Engineer: A tyrosine on a helix of our target, the Tol-pal system-associated acyl-CoA thioesterase from Pseudomonadota, meets both a strand and a helix of an 82-residue minibinder.

The target is: MKQFNWPVRVYYEDTDAGGVVFYANYLKFFERARTEMLRSFGFEQDRLIAEQNVLFVVRSVSIDYLKPARFNEQIDVSAKIIENKKASLTFEQSITRQQDLLCNGKIRIACLDAKSMKPKLIPIAILEQLT

The starting binder is: GDDDKRWIRLIIEVIATKDDNGNPDYRIKVNLEFFGPYDSDFREFISDKLFQAVNEAVEEFKAQPGLLVLVVEKIFKYEKKN

Analyst: All structures and binding effects here are computed, not measured. Each step alters the working design, the best binder so far, and only improvements carry forward.

Engineer: Binder isoleucine 28 to valine comes first. This strand residue rests against target Tyr23 and Tyr65, sharing a backbone hydrogen bond with the latter. Summarise the consequence.

Analyst: Reduced binding is predicted. Valine keeps the bond but loses the packing against Tyr65, probably through shorter reach, and binder Asn31 lets go of target Ser62.

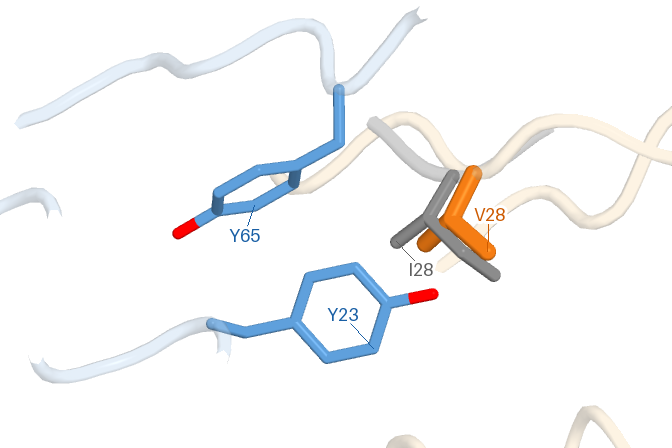
Isoleucine 28 to valine, with the old side chain gray, the new one orange, and target Tyr23 and Tyr65 blue. Each close-up shows one of several predicted models, with close polar atoms joined by dashes; a bond that most other predictions lack is treated as absent in the text.

Engineer: Would phenylalanine 35 to tryptophan be worth keeping? This strand residue only grazes target Arg59.

Analyst: Not especially; predicted binding barely changes. Tryptophan also just grazes Arg59, so its larger ring seems to add little.

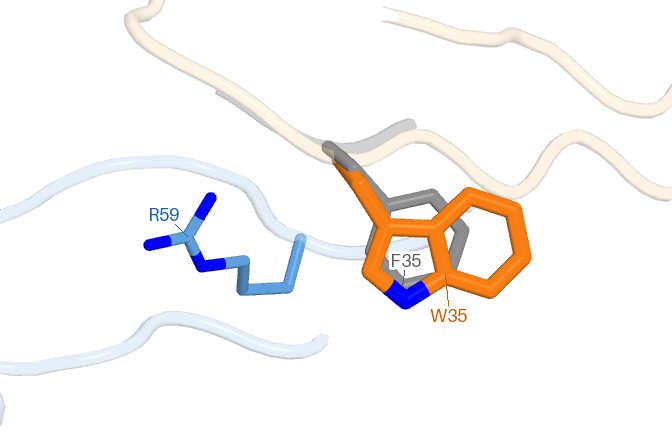
Phenylalanine 35 to tryptophan, beside target Arg59.

Engineer: Serine 47 to tyrosine alters a helix residue that brushes target Ala24. True or false: it binds about as well as the working design?

Analyst: True, as modelled. Tyrosine lies against target Ala24, Leu27 and Lys28, while binder Leu50 trades target Tyr23 for Leu27. The added contact brings no clear benefit.

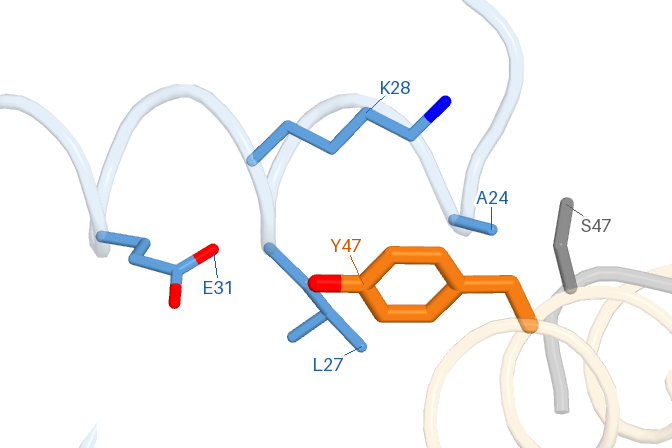
Serine 47 to tyrosine, with target Ala24, Leu27, Lys28 and Glu31.

Engineer: Take arginine 27 to aspartate with lysine 29 to glutamate, on the strand. The arginine forms a salt bridge with target Asp64, which the lysine also touches. What happens to affinity?

Analyst: It is predicted to fall. Neither new residue holds a steady contact, and the binder sits differently. Acidic side chains probably repel Asp64, though neither change is tested alone.

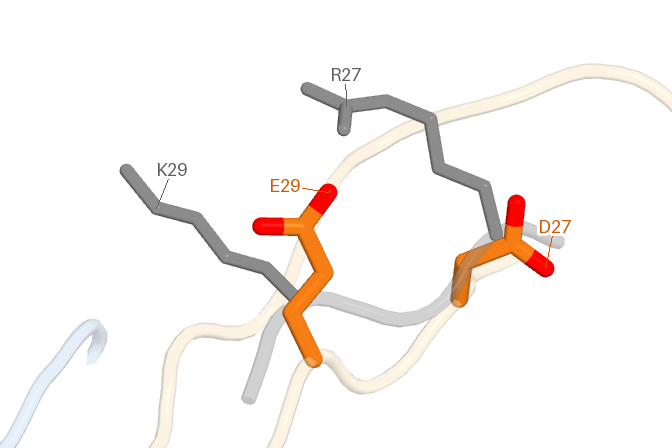
Arginine 27 to aspartate and lysine 29 to glutamate, with the old binder overlaid on the new pose.

Engineer: Summarise leucine 32 to lysine, where the strand's backbone hydrogen-bonds to target Val61.

Analyst: Weaker computed binding. The binder shifts, and lysine finds no lasting partner. A charge may be hard to accommodate where the strands pair.

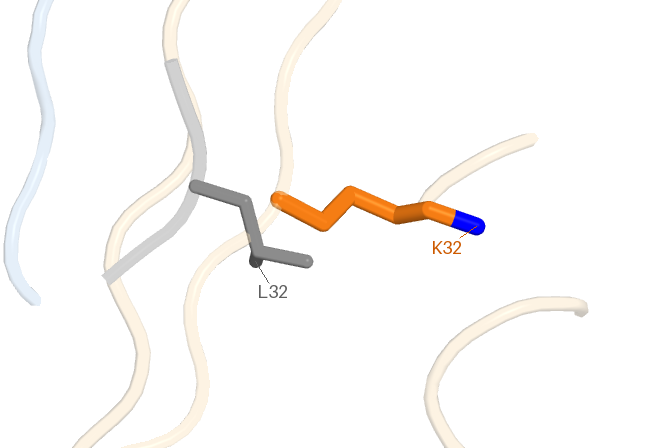
Leucine 32 to lysine, with the old binder overlaid on the new pose.

Engineer: Is phenylalanine 51 to glutamine worth adopting? The ring reaches from the binder's helix to target Phe22.

Analyst: No, predicted binding declines. Glutamine makes no stable contact and the binder docks differently, suggesting that a polar amide cannot replace the packing between rings.

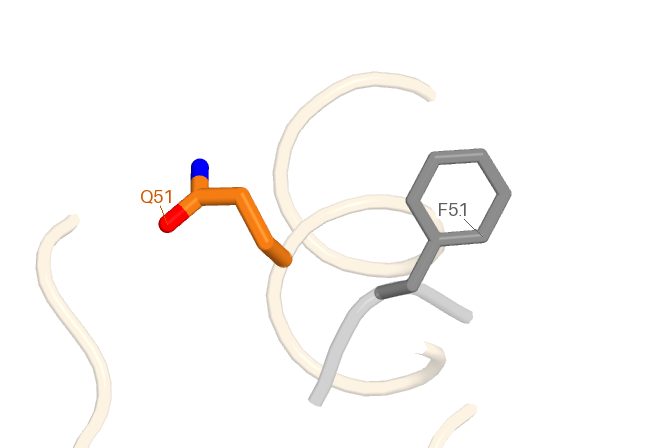
Phenylalanine 51 to glutamine, with the old binder overlaid on the new pose.

Engineer: Next is phenylalanine 34 to isoleucine. This strand residue presses on target Val58 and Arg59, with a backbone hydrogen bond to Arg59. I claim binding stays about equal.

Analyst: False; the variant is predicted to bind better and becomes the working design. Isoleucine keeps those contacts, binder Leu32 now nestles against target Val61, and binder Gly36 gains a backbone hydrogen bond to Arg59. A smaller, beta-branched side chain may let the strands pair more snugly.

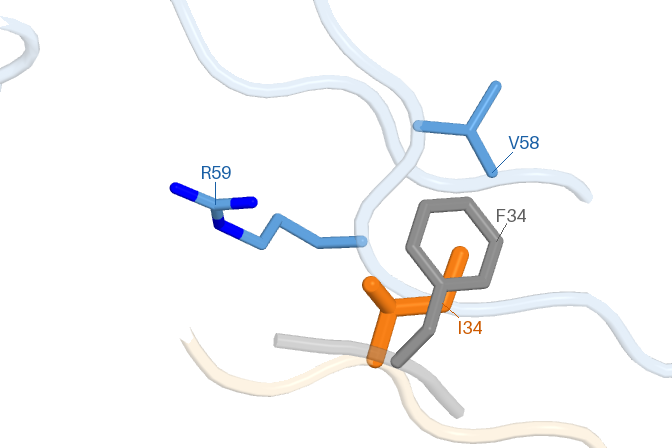
Phenylalanine 34 to isoleucine, beside target Val58 and Arg59.

Engineer: Now isoleucine 28 to valine comes with serine 47 to leucine. The isoleucine meets target Tyr23 and Tyr65; the serine skims target Ala24. Tell me the effect on affinity.

Analyst: Predicted affinity rises, and both changes carry forward. Valine retains both tyrosine contacts and the backbone bond, while leucine reaches target Leu27 and Lys28. That nonpolar packing may help, but leucine is never tested alone, and valine now accompanies binder Ile34, so the credit goes to the pair.

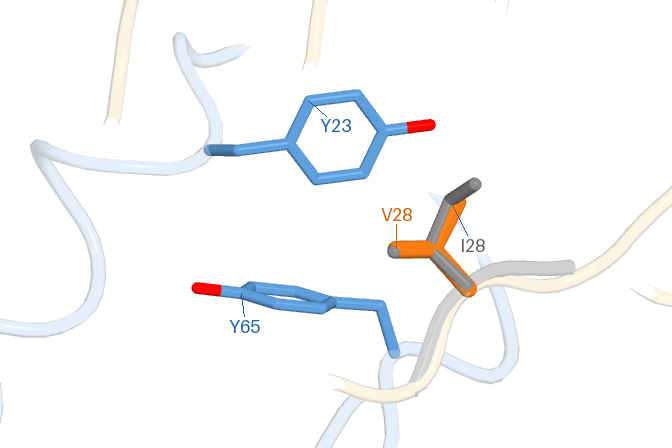
Isoleucine 28 to valine, beside target Tyr23 and Tyr65.

Engineer: What follows from valine 54 to leucine, where the helix leans on target Tyr23?

Analyst: Reduced binding, as computed. Leucine still meets Tyr23, but binder Leu47 loses target Leu27 and Lys28. The extra bulk may nudge the helices apart.

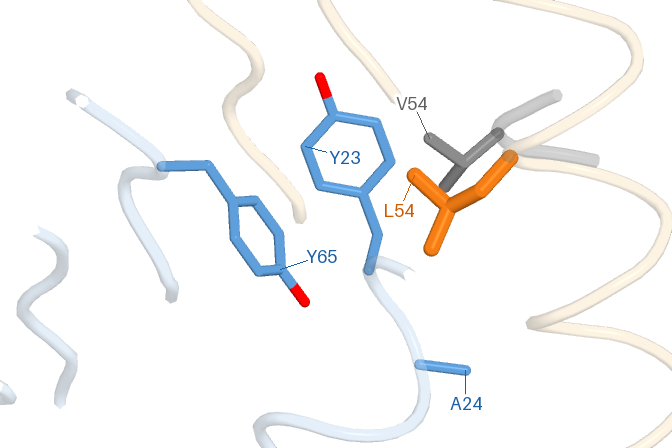
Valine 54 to leucine, with target Tyr23, Ala24 and Tyr65.

Engineer: Would leucine 32 to lysine be worth keeping in this working design, where the leucine both touches and hydrogen-bonds to target Val61?

Analyst: No, predicted binding drops sharply. No reliable bound arrangement emerges, so there are no contacts to interpret. Burying a charge in a nonpolar spot is a plausible cause.

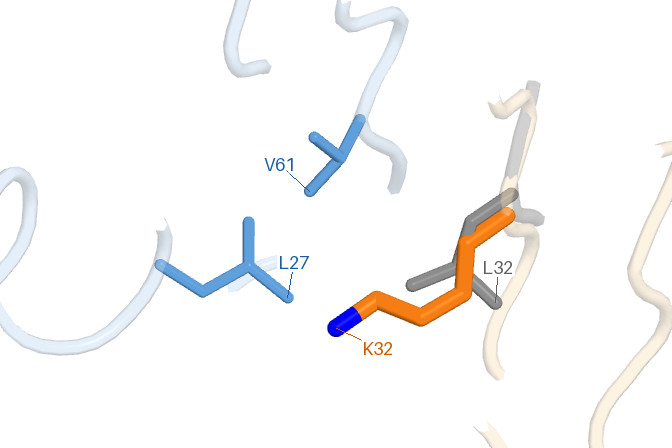
Leucine 32 to lysine, with target Leu27 and Val61.

Engineer: Consider the binder's valine 58 to leucine, a helix position that hardly reaches target Tyr23. About equal binding, true or false?

Analyst: True, by prediction. Leucine settles against Tyr23 and binder Arg27 picks up target Leu66, yet neither contact yields a clear gain.

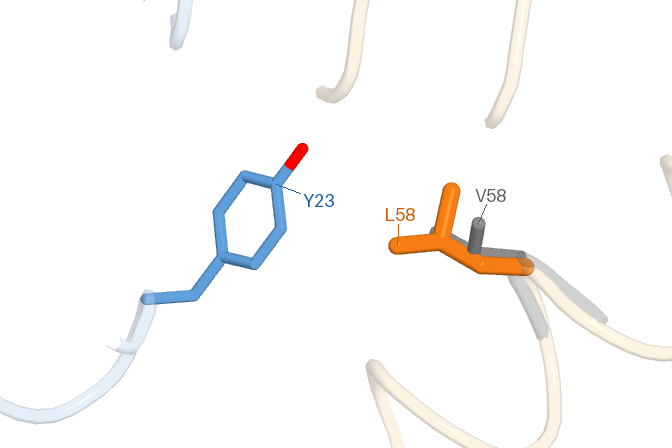
Binder valine 58 to leucine, beside target Tyr23.

Engineer: What does phenylalanine 51 to tryptophan do to affinity, given that ring's contact with target Phe22?

Analyst: It leaves predicted affinity about the same. Tryptophan preserves the contact that glutamine loses, so either aromatic ring seems to serve.

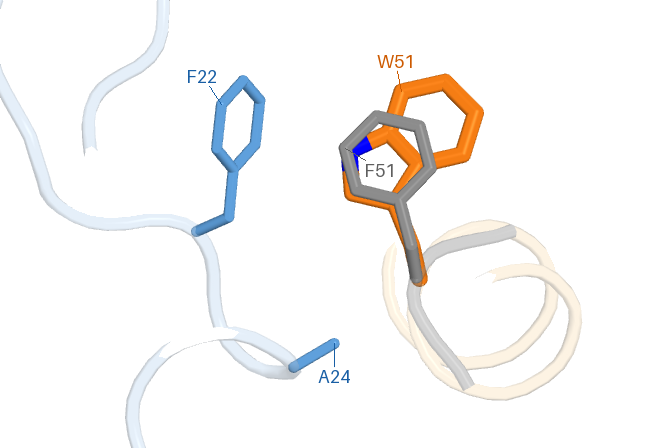
Phenylalanine 51 to tryptophan, with target Phe22 and Ala24.

Engineer: Sum up glutamate 33 to aspartate, a strand position in light contact with target Arg59 and Ser60.

Analyst: Essentially unaltered binding is expected. Aspartate keeps the charge and the same faint contacts, so length probably matters little here.

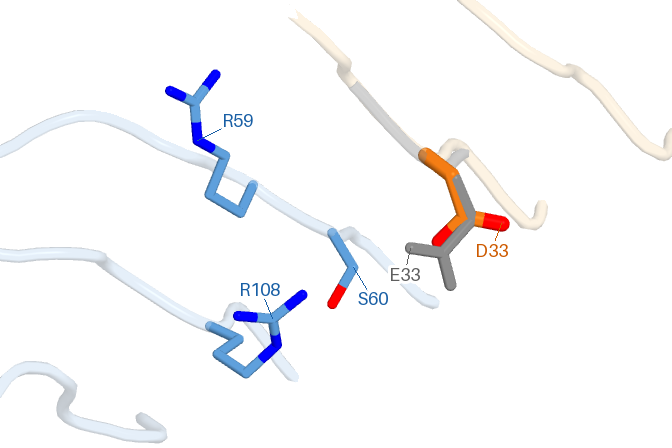
Glutamate 33 to aspartate, with target Arg59, Ser60 and Arg108.

Engineer: Should we adopt asparagine 31 to methionine with valine 54 to phenylalanine? The strand's asparagine hydrogen-bonds to target Ser62, and the valine touches target Tyr23.

Analyst: No, modelled binding is far worse. Methionine loses that bond and merely brushes target Val61 and Ser62. Phenylalanine meets target Tyr23 and Tyr65, while binder Val28 loses Tyr23. The missing bond, crowding, or both could be responsible.

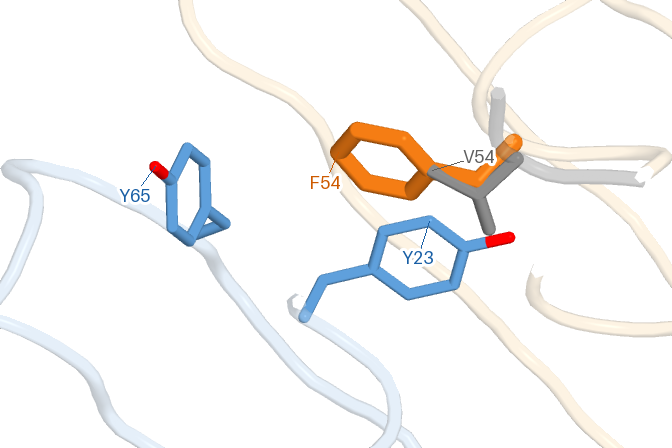
Valine 54 to phenylalanine, beside target Tyr23 and Tyr65.

Engineer: Isoleucine 34 to tryptophan replaces a residue lying against target Val58 and Arg59, bonded to the latter's backbone. Is binding about equal?

Analyst: No, the variant is predicted to bind far worse. Tryptophan touches both and hydrogen-bonds to the backbone of target Val58, but the backbone bond to Arg59 disappears. So large a ring probably distorts the strand pairing.

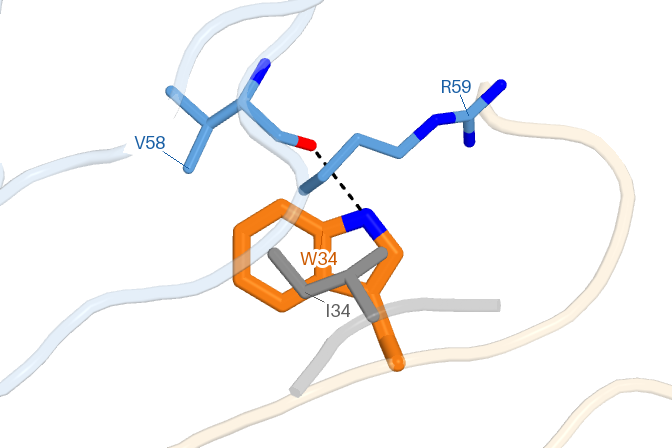
Isoleucine 34 to tryptophan, beside target Val58 and Arg59.

Engineer: Tell me how tyrosine 26 to glutamate affects affinity. This strand residue only skims target Tyr23.

Analyst: Computed affinity hardly moves. Glutamate skims Tyr23 too, suggesting a peripheral position, and binder Leu47 loses target Lys28 at no evident cost.

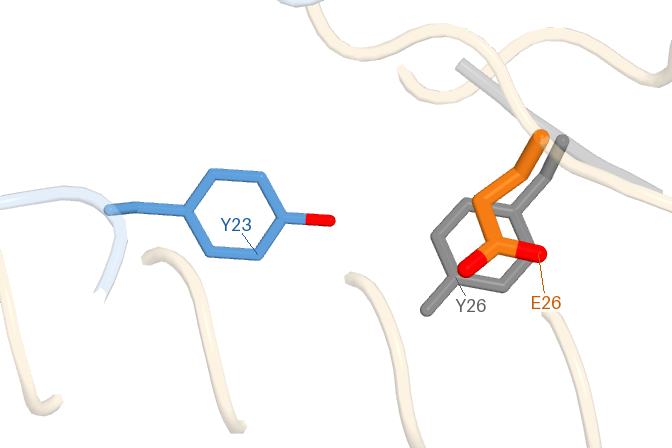
Tyrosine 26 to glutamate, beside target Tyr23.

Engineer: Summarise leucine 50 to tyrosine, where the helix rests on target Ala24 and Leu27.

Analyst: Enhanced binding is predicted, so this becomes the working design. Tyrosine keeps both contacts, adds target Tyr23 and Tyr65, and hydrogen-bonds to Tyr65. Binder Val58 also reaches Tyr23, though binder Leu47 loses target Lys28. The ring appears to span the target's helix and strand, with its hydroxyl finding a polar partner.

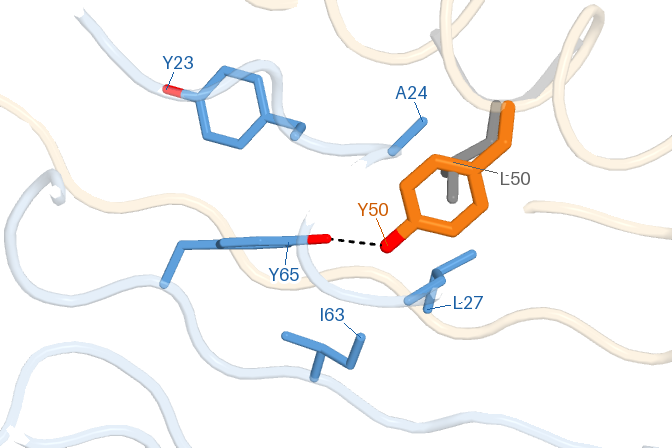
Leucine 50 to tyrosine, with target Tyr23, Ala24, Leu27, Ile63 and Tyr65.

Engineer: Would tyrosine 26 to tryptophan be worth keeping? The tyrosine has just that glancing contact with target Tyr23.

Analyst: Not especially; expected binding is much the same. Tryptophan hydrogen-bonds to Tyr23, but at the rim such a bond may simply replace one with water.

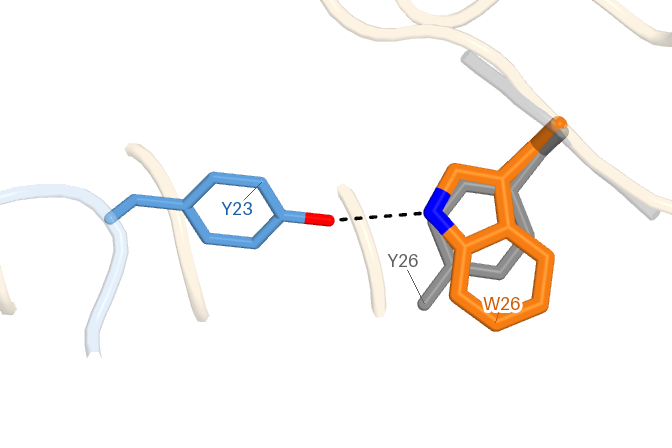
Tyrosine 26 to tryptophan, beside target Tyr23.

Engineer: Take glycine 36 to tryptophan with tyrosine 50 to isoleucine. The loop glycine's backbone bonds to target Arg59; the tyrosine contacts target Tyr23, Ala24, Leu27 and Tyr65. True or false: binding stays about equal?

Analyst: False; predicted binding is far weaker. Tryptophan lies against Arg59 without the hydrogen bond, isoleucine retains only Ala24, and binder Val58 loses Tyr23. Either the altered loop or the missing ring and hydroxyl could explain it; this step cannot separate them.

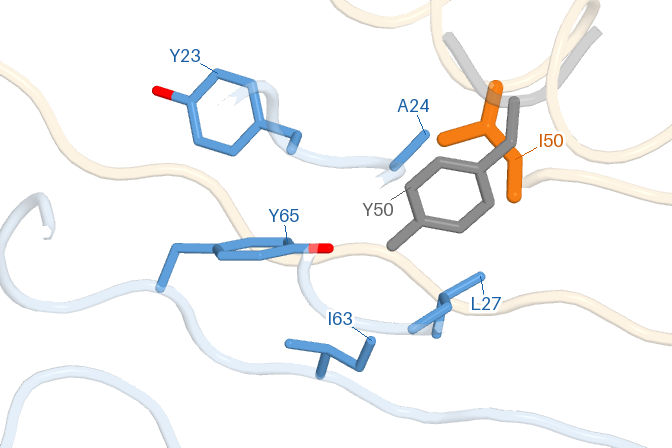
Tyrosine 50 to isoleucine, with target Tyr23, Ala24, Leu27, Ile63 and Tyr65.

Engineer: Which design ranks best overall?

Analyst: The one combining isoleucine 28 to valine, phenylalanine 34 to isoleucine, serine 47 to leucine and leucine 50 to tyrosine. It is predicted to bind far better than the start, with a confidently modelled interface.

Its sequence is: GDDDKRWIRLIIEVIATKDDNGNPDYRVKVNLEIFGPYDSDFREFILDKYFQAVNEAVEEFKAQPGLLVLVVEKIFKYEKKN

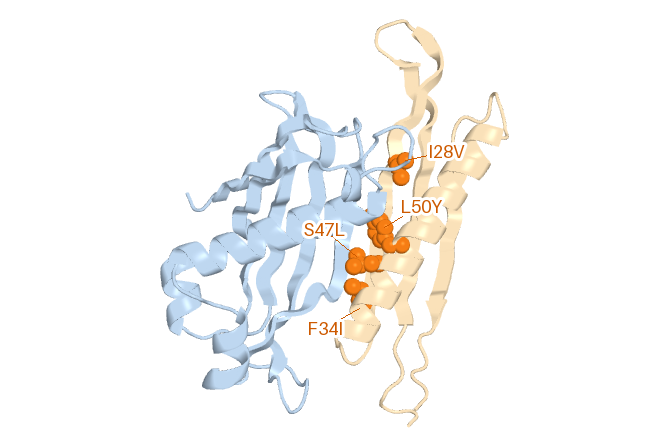
The whole final complex, with the target pale blue, the binder pale orange, and side chains that differ from the start as orange spheres.

Engineer: What does this target want from a binder?

Analyst: The predictions favor a strand whose backbone pairs with target Tyr65, Ile63, Val61 and Arg59 through nonpolar residues at binder positions 28, 30, 32 and 34. Isoleucine suits 34 best of those tried, while valine at 28 is supported only alongside Ile34 and Leu47. Around that strand, the best design keeps basic Arg27 and Lys29 by target Asp64, polar Asn31 by target Ser62, and Gly36 bonded to target Arg59. Binder Tyr38 meets target Val57, and binder Arg43 forms a salt bridge with target Glu31, though neither is varied.

On the binder's helix, they favor tyrosine at 50 reaching target Tyr23 and Tyr65, an aromatic ring at 51 against target Phe22, and compact valine at 54, with Leu47 against target Leu27. They argue against lysine at 32, paired acids at 27 and 29, tryptophan at 34, glutamine at 51 and more bulk at 54. The changes at binder positions 26, 33, 35 and 58 make little predicted difference, even when they add a contact.